# Nanobody designs against a Chloroflexota DUF59 protein

The target was a DUF59 domain-containing protein from a Chloroflexota bacterium, and the sequence used may represent one domain of it. All structures and binding effects described here were computed, and none is an experimental result.

Target sequence: MPITKQEMERVKEIILDGAKTHFPPDVQFQDANVTVKLDAYDEEFINVELLYIADNPVLDGHLMNTLFRVIDEPILASGITAHTLVRYIDINDPTWRGYHKSSTPPSPEP

Starting nanobody (VHH): EVQLVESGGGVVQPGGSLRLSCVASRITVSKTIMAWYRQTPGNQRDWLATIMVSGSTYYADSVKGRFTVSRDNAKNTVYLQMNSLRPEDTALYYCRDLVGDYWGQGTLVTVSS

The site on the target comprised helical residues R10, I14, D17, G18, R69, V70, E73, P74, A77 and S78, plus loop residues T21 and H22. Numbering is sequential along each chain and follows no antibody scheme.

In the starting nanobody, CDR1 lay against target G18, T21 and V70, while CDR2 covered I14, D17, T21 and P74. CDR3 gathered around target R69 and reached T21, H22 and V70, and framework residue W47 rested on target E73 and A77. Each design was built from, and compared with, the best sequence so far, called the template. All mutations were in the binder.

## 1. K31T+Y58F

K31T+Y58F was predicted to boost binding. In CDR1, binder position 31 only grazed target T21, as either lysine or threonine. In CDR2, F58 kept the tyrosine's packing on target I14 and P74 and also reached R10. An aromatic ring plausibly suited this nonpolar patch even without a hydroxyl, although the gain could not be assigned to either mutation. This design became the template.

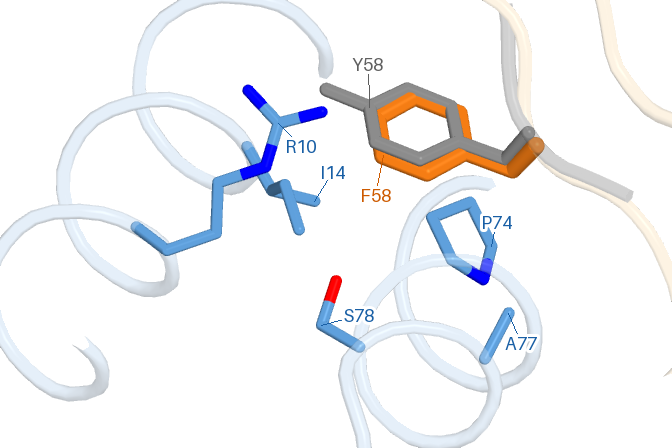
Y58F near target R10, I14 and P74, with the old side chain in gray, the new one in orange and target residues in blue. Each close-up shows one of several predicted models, with close polar atoms joined by dashes; the discussion ignores those that don't recur across predictions.

## 2. T32R+V99H

With T32R+V99H, the nanobody was predicted to bind much more weakly. Binder T32 in CDR1 had brushed target T21, and R32 found no stable partner. In CDR3, H99 retained the valine's packing on target H22 and backbone hydrogen bond to R69, adding a hydrogen bond to H22 and packing on T21. However, the salt bridge between binder D101 and target R69 disappeared, which may have outweighed those additions. The template stayed as it was.

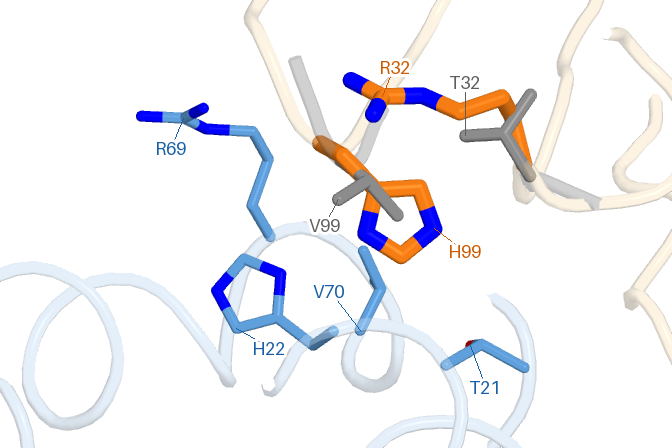
V99H and T32R, shown with target T21, H22, R69 and V70.

## 3. T32R+I33S+V99H

The combination T32R+I33S+V99H was computed to be favorable. Binder R32 again had no steady contact, and S33 in CDR1 gave up most of the isoleucine's packing on target T21 and V70. H99 now packed on both of those residues as well as H22, hydrogen-bonded to T21 and H22, and kept its backbone bond to R69. Elsewhere, binder M52 gained packing on target I14 and binder S54 a backbone hydrogen bond to D17, while binder K64 lost its bond to the backbone of A77.

Only I33S separated this design from design 2, so it made the difference in this background. The small serine may have left room for the histidine to settle against the target. All three mutations were carried forward.

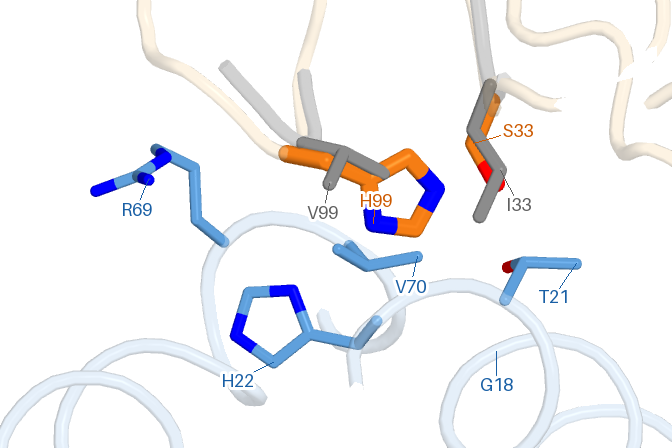
V99H and I33S beside target G18, T21, H22, R69 and V70.

## 4. T50V+F58Y

T50V+F58Y was predicted to bind more tightly than the template. In CDR2, binder V50 made only marginal contact with target P74, on which the threonine had packed. The restored Y58 stayed on target I14 and P74 but no longer packed on R10. Binder T31 gained a backbone hydrogen bond to target T21, and binder M52 lost its packing on I14. The new bond may have helped, but the contacts offered no clear explanation. This design became the template.

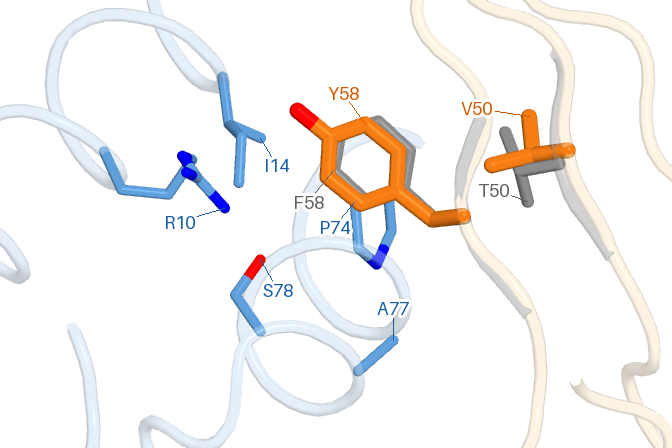
F58Y and T50V with target R10, I14, P74, A77 and S78.

## 5. T31S+Y59L+R96H

T31S+Y59L+R96H was predicted to diminish binding sharply. No reliable pose emerged, so only the template's contacts could be examined. There, binder T31 bonded to target T21 through its backbone, and Y59 in CDR2 skimmed A77. Binder R96 in CDR3 packed against target R69 despite their like charges. Arginines can stack their flat guanidinium groups, and the shorter histidine may have been unable to reproduce such a contact. The mutations were dropped.

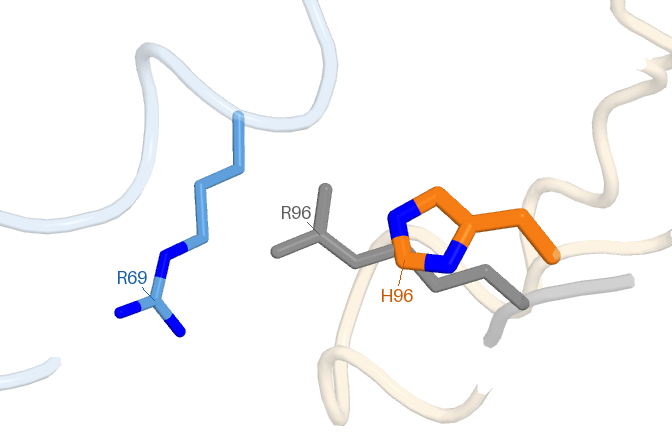
R96H next to target R69.

## 6. V53F+D101V

The pair V53F+D101V was computed to be unfavorable. In CDR2, F53 kept the valine's packing on target T21 and extended to K20, and binder H99 also gained packing on T21. In CDR3, however, V101 could not form the aspartate's salt bridge and hardly reached target R69. Binder R96 lost its packing on that arginine, and L98 and H99 lost their backbone bonds to it. This suggested that D101 held R69 in place for the rest of the loop. Neither mutation was kept.

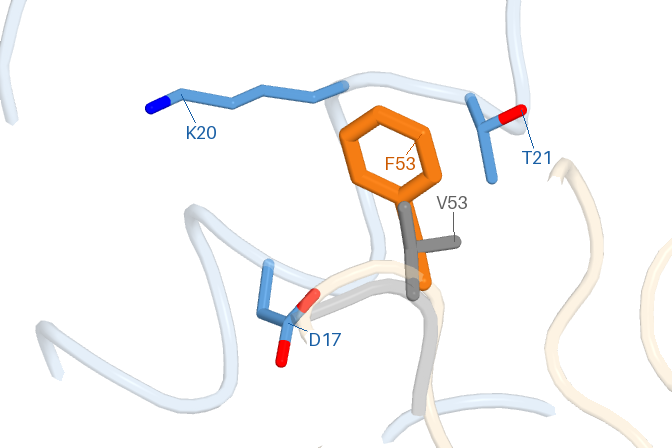
V53F near target D17, K20 and T21.

## 7. Y58N+R96A

Y58N+R96A was predicted to bind far more weakly, and its placement on the target was uncertain. Asparagine replaced the binder ring that had covered target I14 and P74 with a small polar group, and alanine removed the long side chain that had lain against target R69. Both changes probably cost packing surface, and removing a like charge evidently did not compensate. The template was retained.

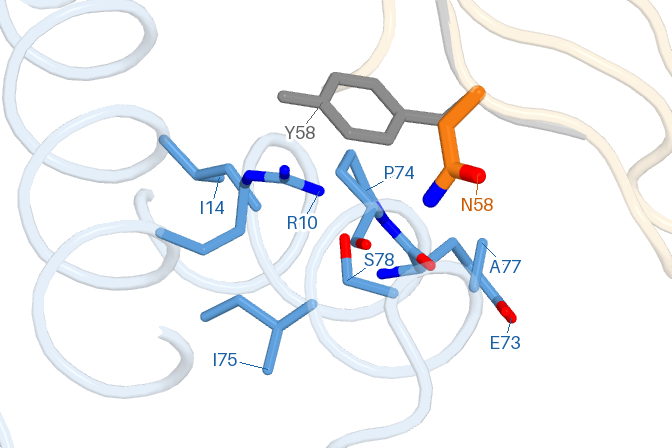
Y58N laid onto the template's pose, near target I14, P74 and A77.

## 8. M52A+Y58L

A large drop in binding was predicted for M52A+Y58L, which had no dependable pose. Binder M52 in CDR2 had packed on target D17, a contact probably beyond the reach of alanine. Leucine kept binder position 58 hydrophobic but lacked the flat face that tyrosine had presented to target I14 and P74. Both mutations were discarded.

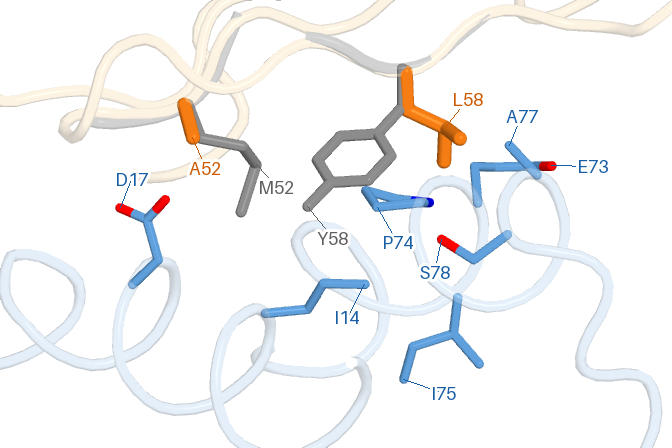
Y58L and M52A placed on the template's pose, with target I14, D17 and P74.

## 9. V53R+H99I

V53R+H99I was computed to be strongly unfavorable, and the complex could not be modelled with confidence. In the template, binder H99 packed on target G18, H22 and V70 and hydrogen-bonded to H22 and, through its backbone, to R69. An isoleucine side chain could not supply the bond to H22. Arginine also put a long, charged group where binder V53 had rested on target T21. Either change could have been responsible, and the template stood.

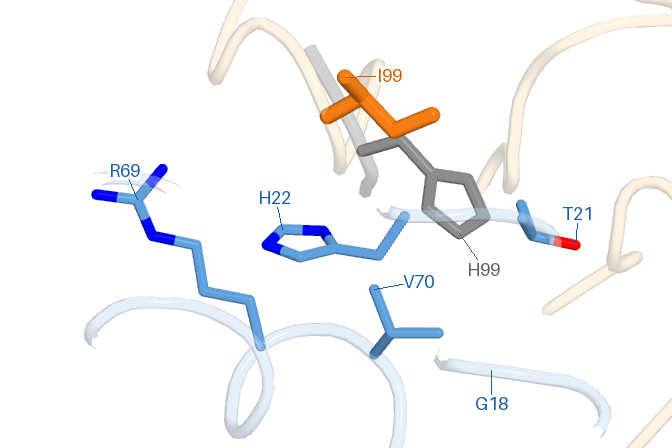
H99I among target G18, T21, H22, R69 and V70.

## 10. T31N+S54A+L98F

T31N+S54A+L98F was predicted to diminish binding greatly, and the nanobody adopted a different pose. Binder N31 had no lasting contact in place of the backbone bond to target T21. In CDR2, S54 had bonded to target D17 through both side chain and backbone, whereas A54 merely grazed E13. In CDR3, L98 had packed on target V70 and bonded to R69, but F98 lay on I14 and P74. Losing a hydroxyl suited to the aspartate, or adding bulk beside V70, may have prompted the shift. The design was set aside.

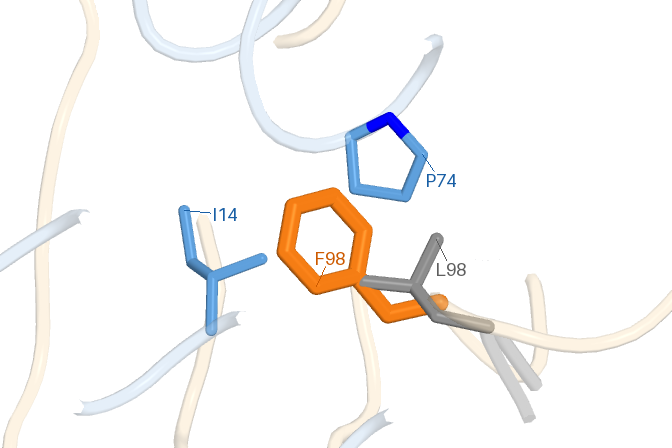
L98F near target I14 and P74, with the template binder laid onto the new pose.

## 11. M52Y+D101T

The M52Y+D101T nanobody was predicted to bind much more weakly and yielded no trustworthy pose. A rigid ring may have fitted poorly where the flexible binder M52 had met target D17. Threonine kept binder position 101 polar but lacked the charge for a salt bridge with target R69. Neither mutation was carried forward.

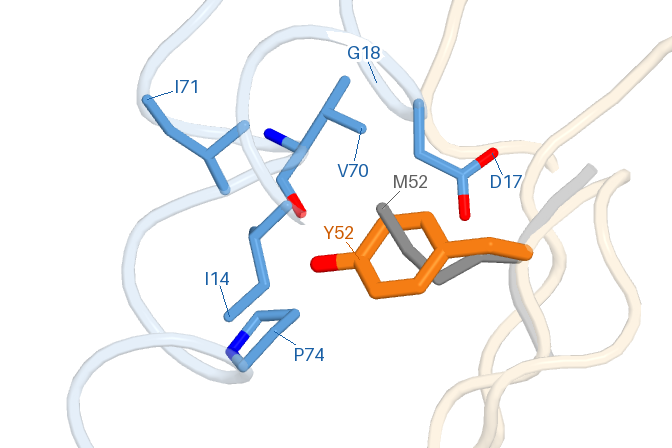
M52Y overlaid on the template's pose, near target I14, D17, G18 and V70.

## 12. Y58P+R96H

For Y58P+R96H, the computed effect was highly unfavorable, with no well-defined pose. Proline removed the binder's aromatic cover from target I14 and P74 and may also have distorted the strand. Histidine again shortened the binder side chain that had packed on target R69. The template was unchanged.

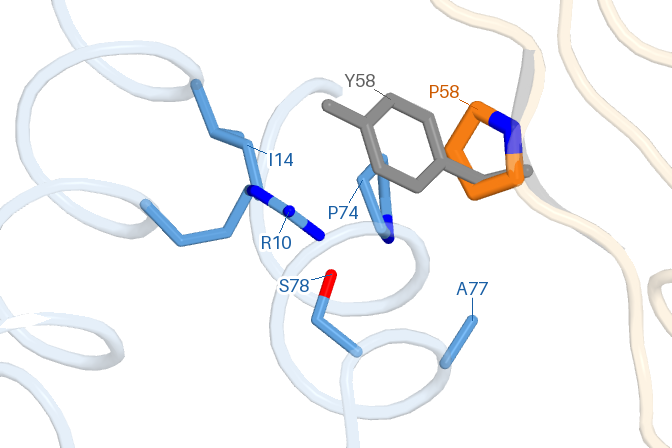
Y58P modelled on the template's pose, beside target R10, I14 and P74.

## 13. M52K+D101F

M52K+D101F was predicted to diminish binding severely, leaving the pose unresolved. Lysine at binder position 52 might have paired with target D17, but any such benefit was insufficient. Phenylalanine replaced the binder carboxylate facing target R69, so this design, like designs 6 and 11, gave up the salt bridge. It was not adopted.

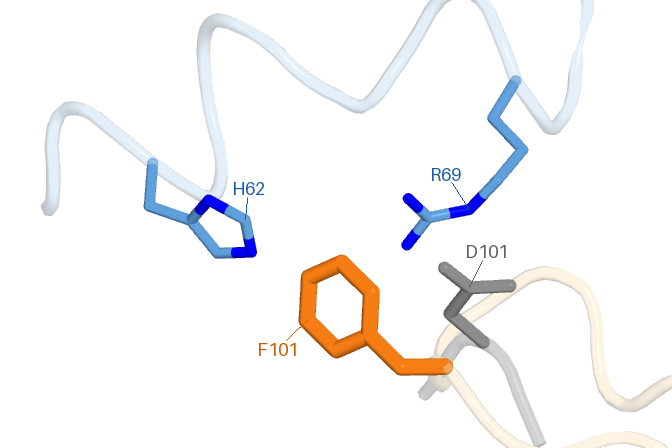
D101F set onto the template's pose, with target H62 and R69.

## 14. T31D+V53A+H99I

With T31D+V53A+H99I, binding was predicted to be far weaker. Binder D31 lost the backbone bond to target T21, though A53 still packed there as valine had. I99 kept its backbone bond to target R69 but lost the histidine's bond to H22 and its packing on G18, H22 and V70.

Binder S33, W47 and M52 gained packing on target V70, P74 and G18, respectively. Meanwhile, binder S54 lost its backbone bond to D17, and binder R96 its packing on R69. The scattered new packing apparently could not replace the lost contacts, and the template remained.

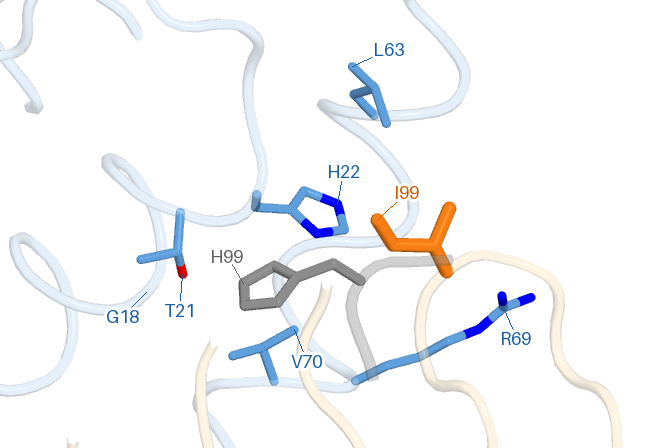
H99I shown with target G18, T21, H22, R69 and V70.

## 15. V53R+S56G+Y58F

V53R+S56G+Y58F, all in CDR2, was computed to be very unfavorable and gave no credible pose. Binder F58 had packed on target I14 and P74 in design 1, so suspicion fell more on the other changes. Arginine may have been too large for binder V53's place on target T21. Binder S56 had only brushed target D17, but glycine could have loosened the loop. None of the three was kept.

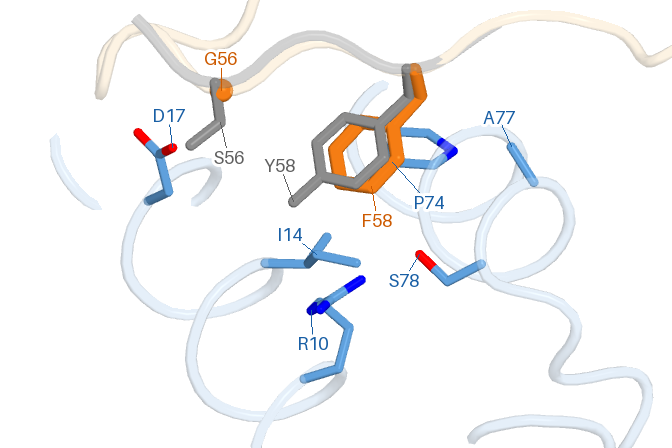
Y58F and S56G superposed on the template's pose, near target I14, D17 and P74.

## 16. V53I+Y58P

Much weaker binding was predicted for V53I+Y58P, and no pose could be assigned reliably. Isoleucine added just one carbon to the binder side chain facing target T21. Proline, which removed the aromatic ring from target I14 and P74, seemed the likelier cause, although it was not tested alone. The template was retained.

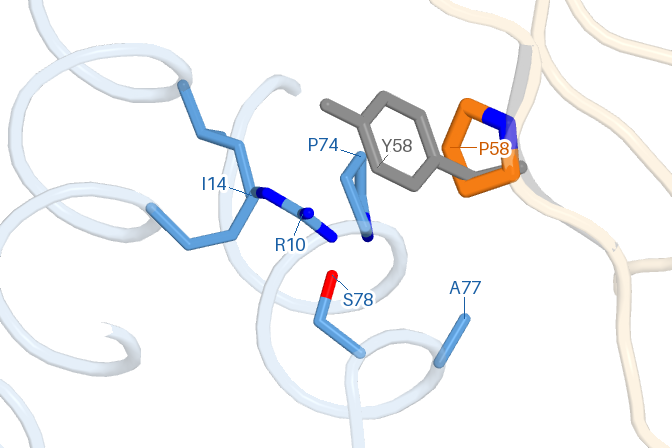
Y58P transferred to the template's pose, with target I14, P74 and A77.

## 17. R96Y+L98W

The CDR3 pair R96Y+L98W was predicted to diminish binding heavily, with the binder's position left uncertain. Binder R96 had packed on target R69, and L98 had packed on V70 while bonding to R69 through its backbone. Two broad rings may have crowded this closely fitted loop. Both mutations were dropped.

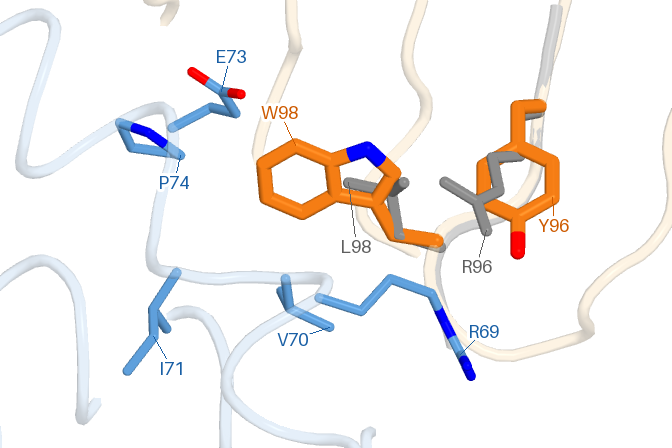
L98W and R96Y laid onto the template's pose, beside target R69, V70, E73 and P74.

## 18. M52F+Y58L

M52F+Y58L was computed to be deeply unfavorable and produced no convincing pose. It put a ring in place of binder M52, which had packed on target D17, and took away the ring covering target I14 and P74. Preserving hydrophobicity was apparently not enough, suggesting that shape mattered across CDR2. The template stayed in place.

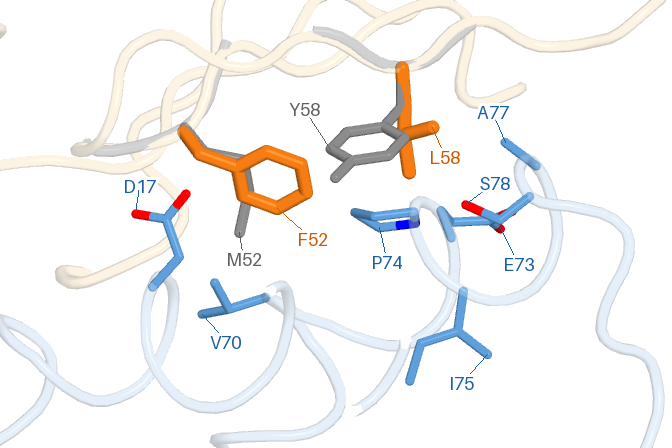
Y58L and M52F overlaid on the template's pose, near target D17, V70 and P74.

## Best design

Design 4 was the best overall, differing from the start by K31T+T32R+I33S+T50V+V99H. It was predicted to bind far more tightly than the starting nanobody, and its interface was modelled with confidence.

Final sequence: EVQLVESGGGVVQPGGSLRLSCVASRITVSTRSMAWYRQTPGNQRDWLAVIMVSGSTYYADSVKGRFTVSRDNAKNTVYLQMNSLRPEDTALYYCRDLHGDYWGQGTLVTVSS

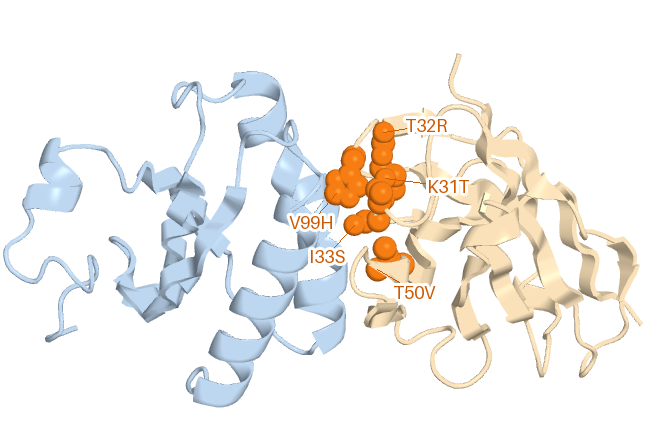
The final complex, with the target in pale blue, the binder in pale orange and side chains that differ from the start as orange spheres.

## What the predictions favored

Around target R69, the predictions favored an acidic side chain at binder position 101, arginine at 96, and backbone hydrogen bonds from 98 and 99. Binder L98 packed on target V70, and H99 supplied both packing and a side-chain hydrogen bond at target H22. The design carrying H99 and R32 improved only when binder position 33 was reduced to serine.

Over target I14 and P74, the preferred designs carried tyrosine or phenylalanine at binder position 58, with framework W47 nearby on target E73 and A77. At target D17, they kept the flexible binder M52 and the hydrogen-bonding S54. At target T21, they used a compact binder V53 and a backbone bond from T31.

The predictions disfavored designs that removed the charge at binder position 101 or the ring at 58, replaced M52, V53, S54 or R96, enlarged L98, or put isoleucine at 99. Because these mutations always came in combination, the preferences at individual positions remained inferences.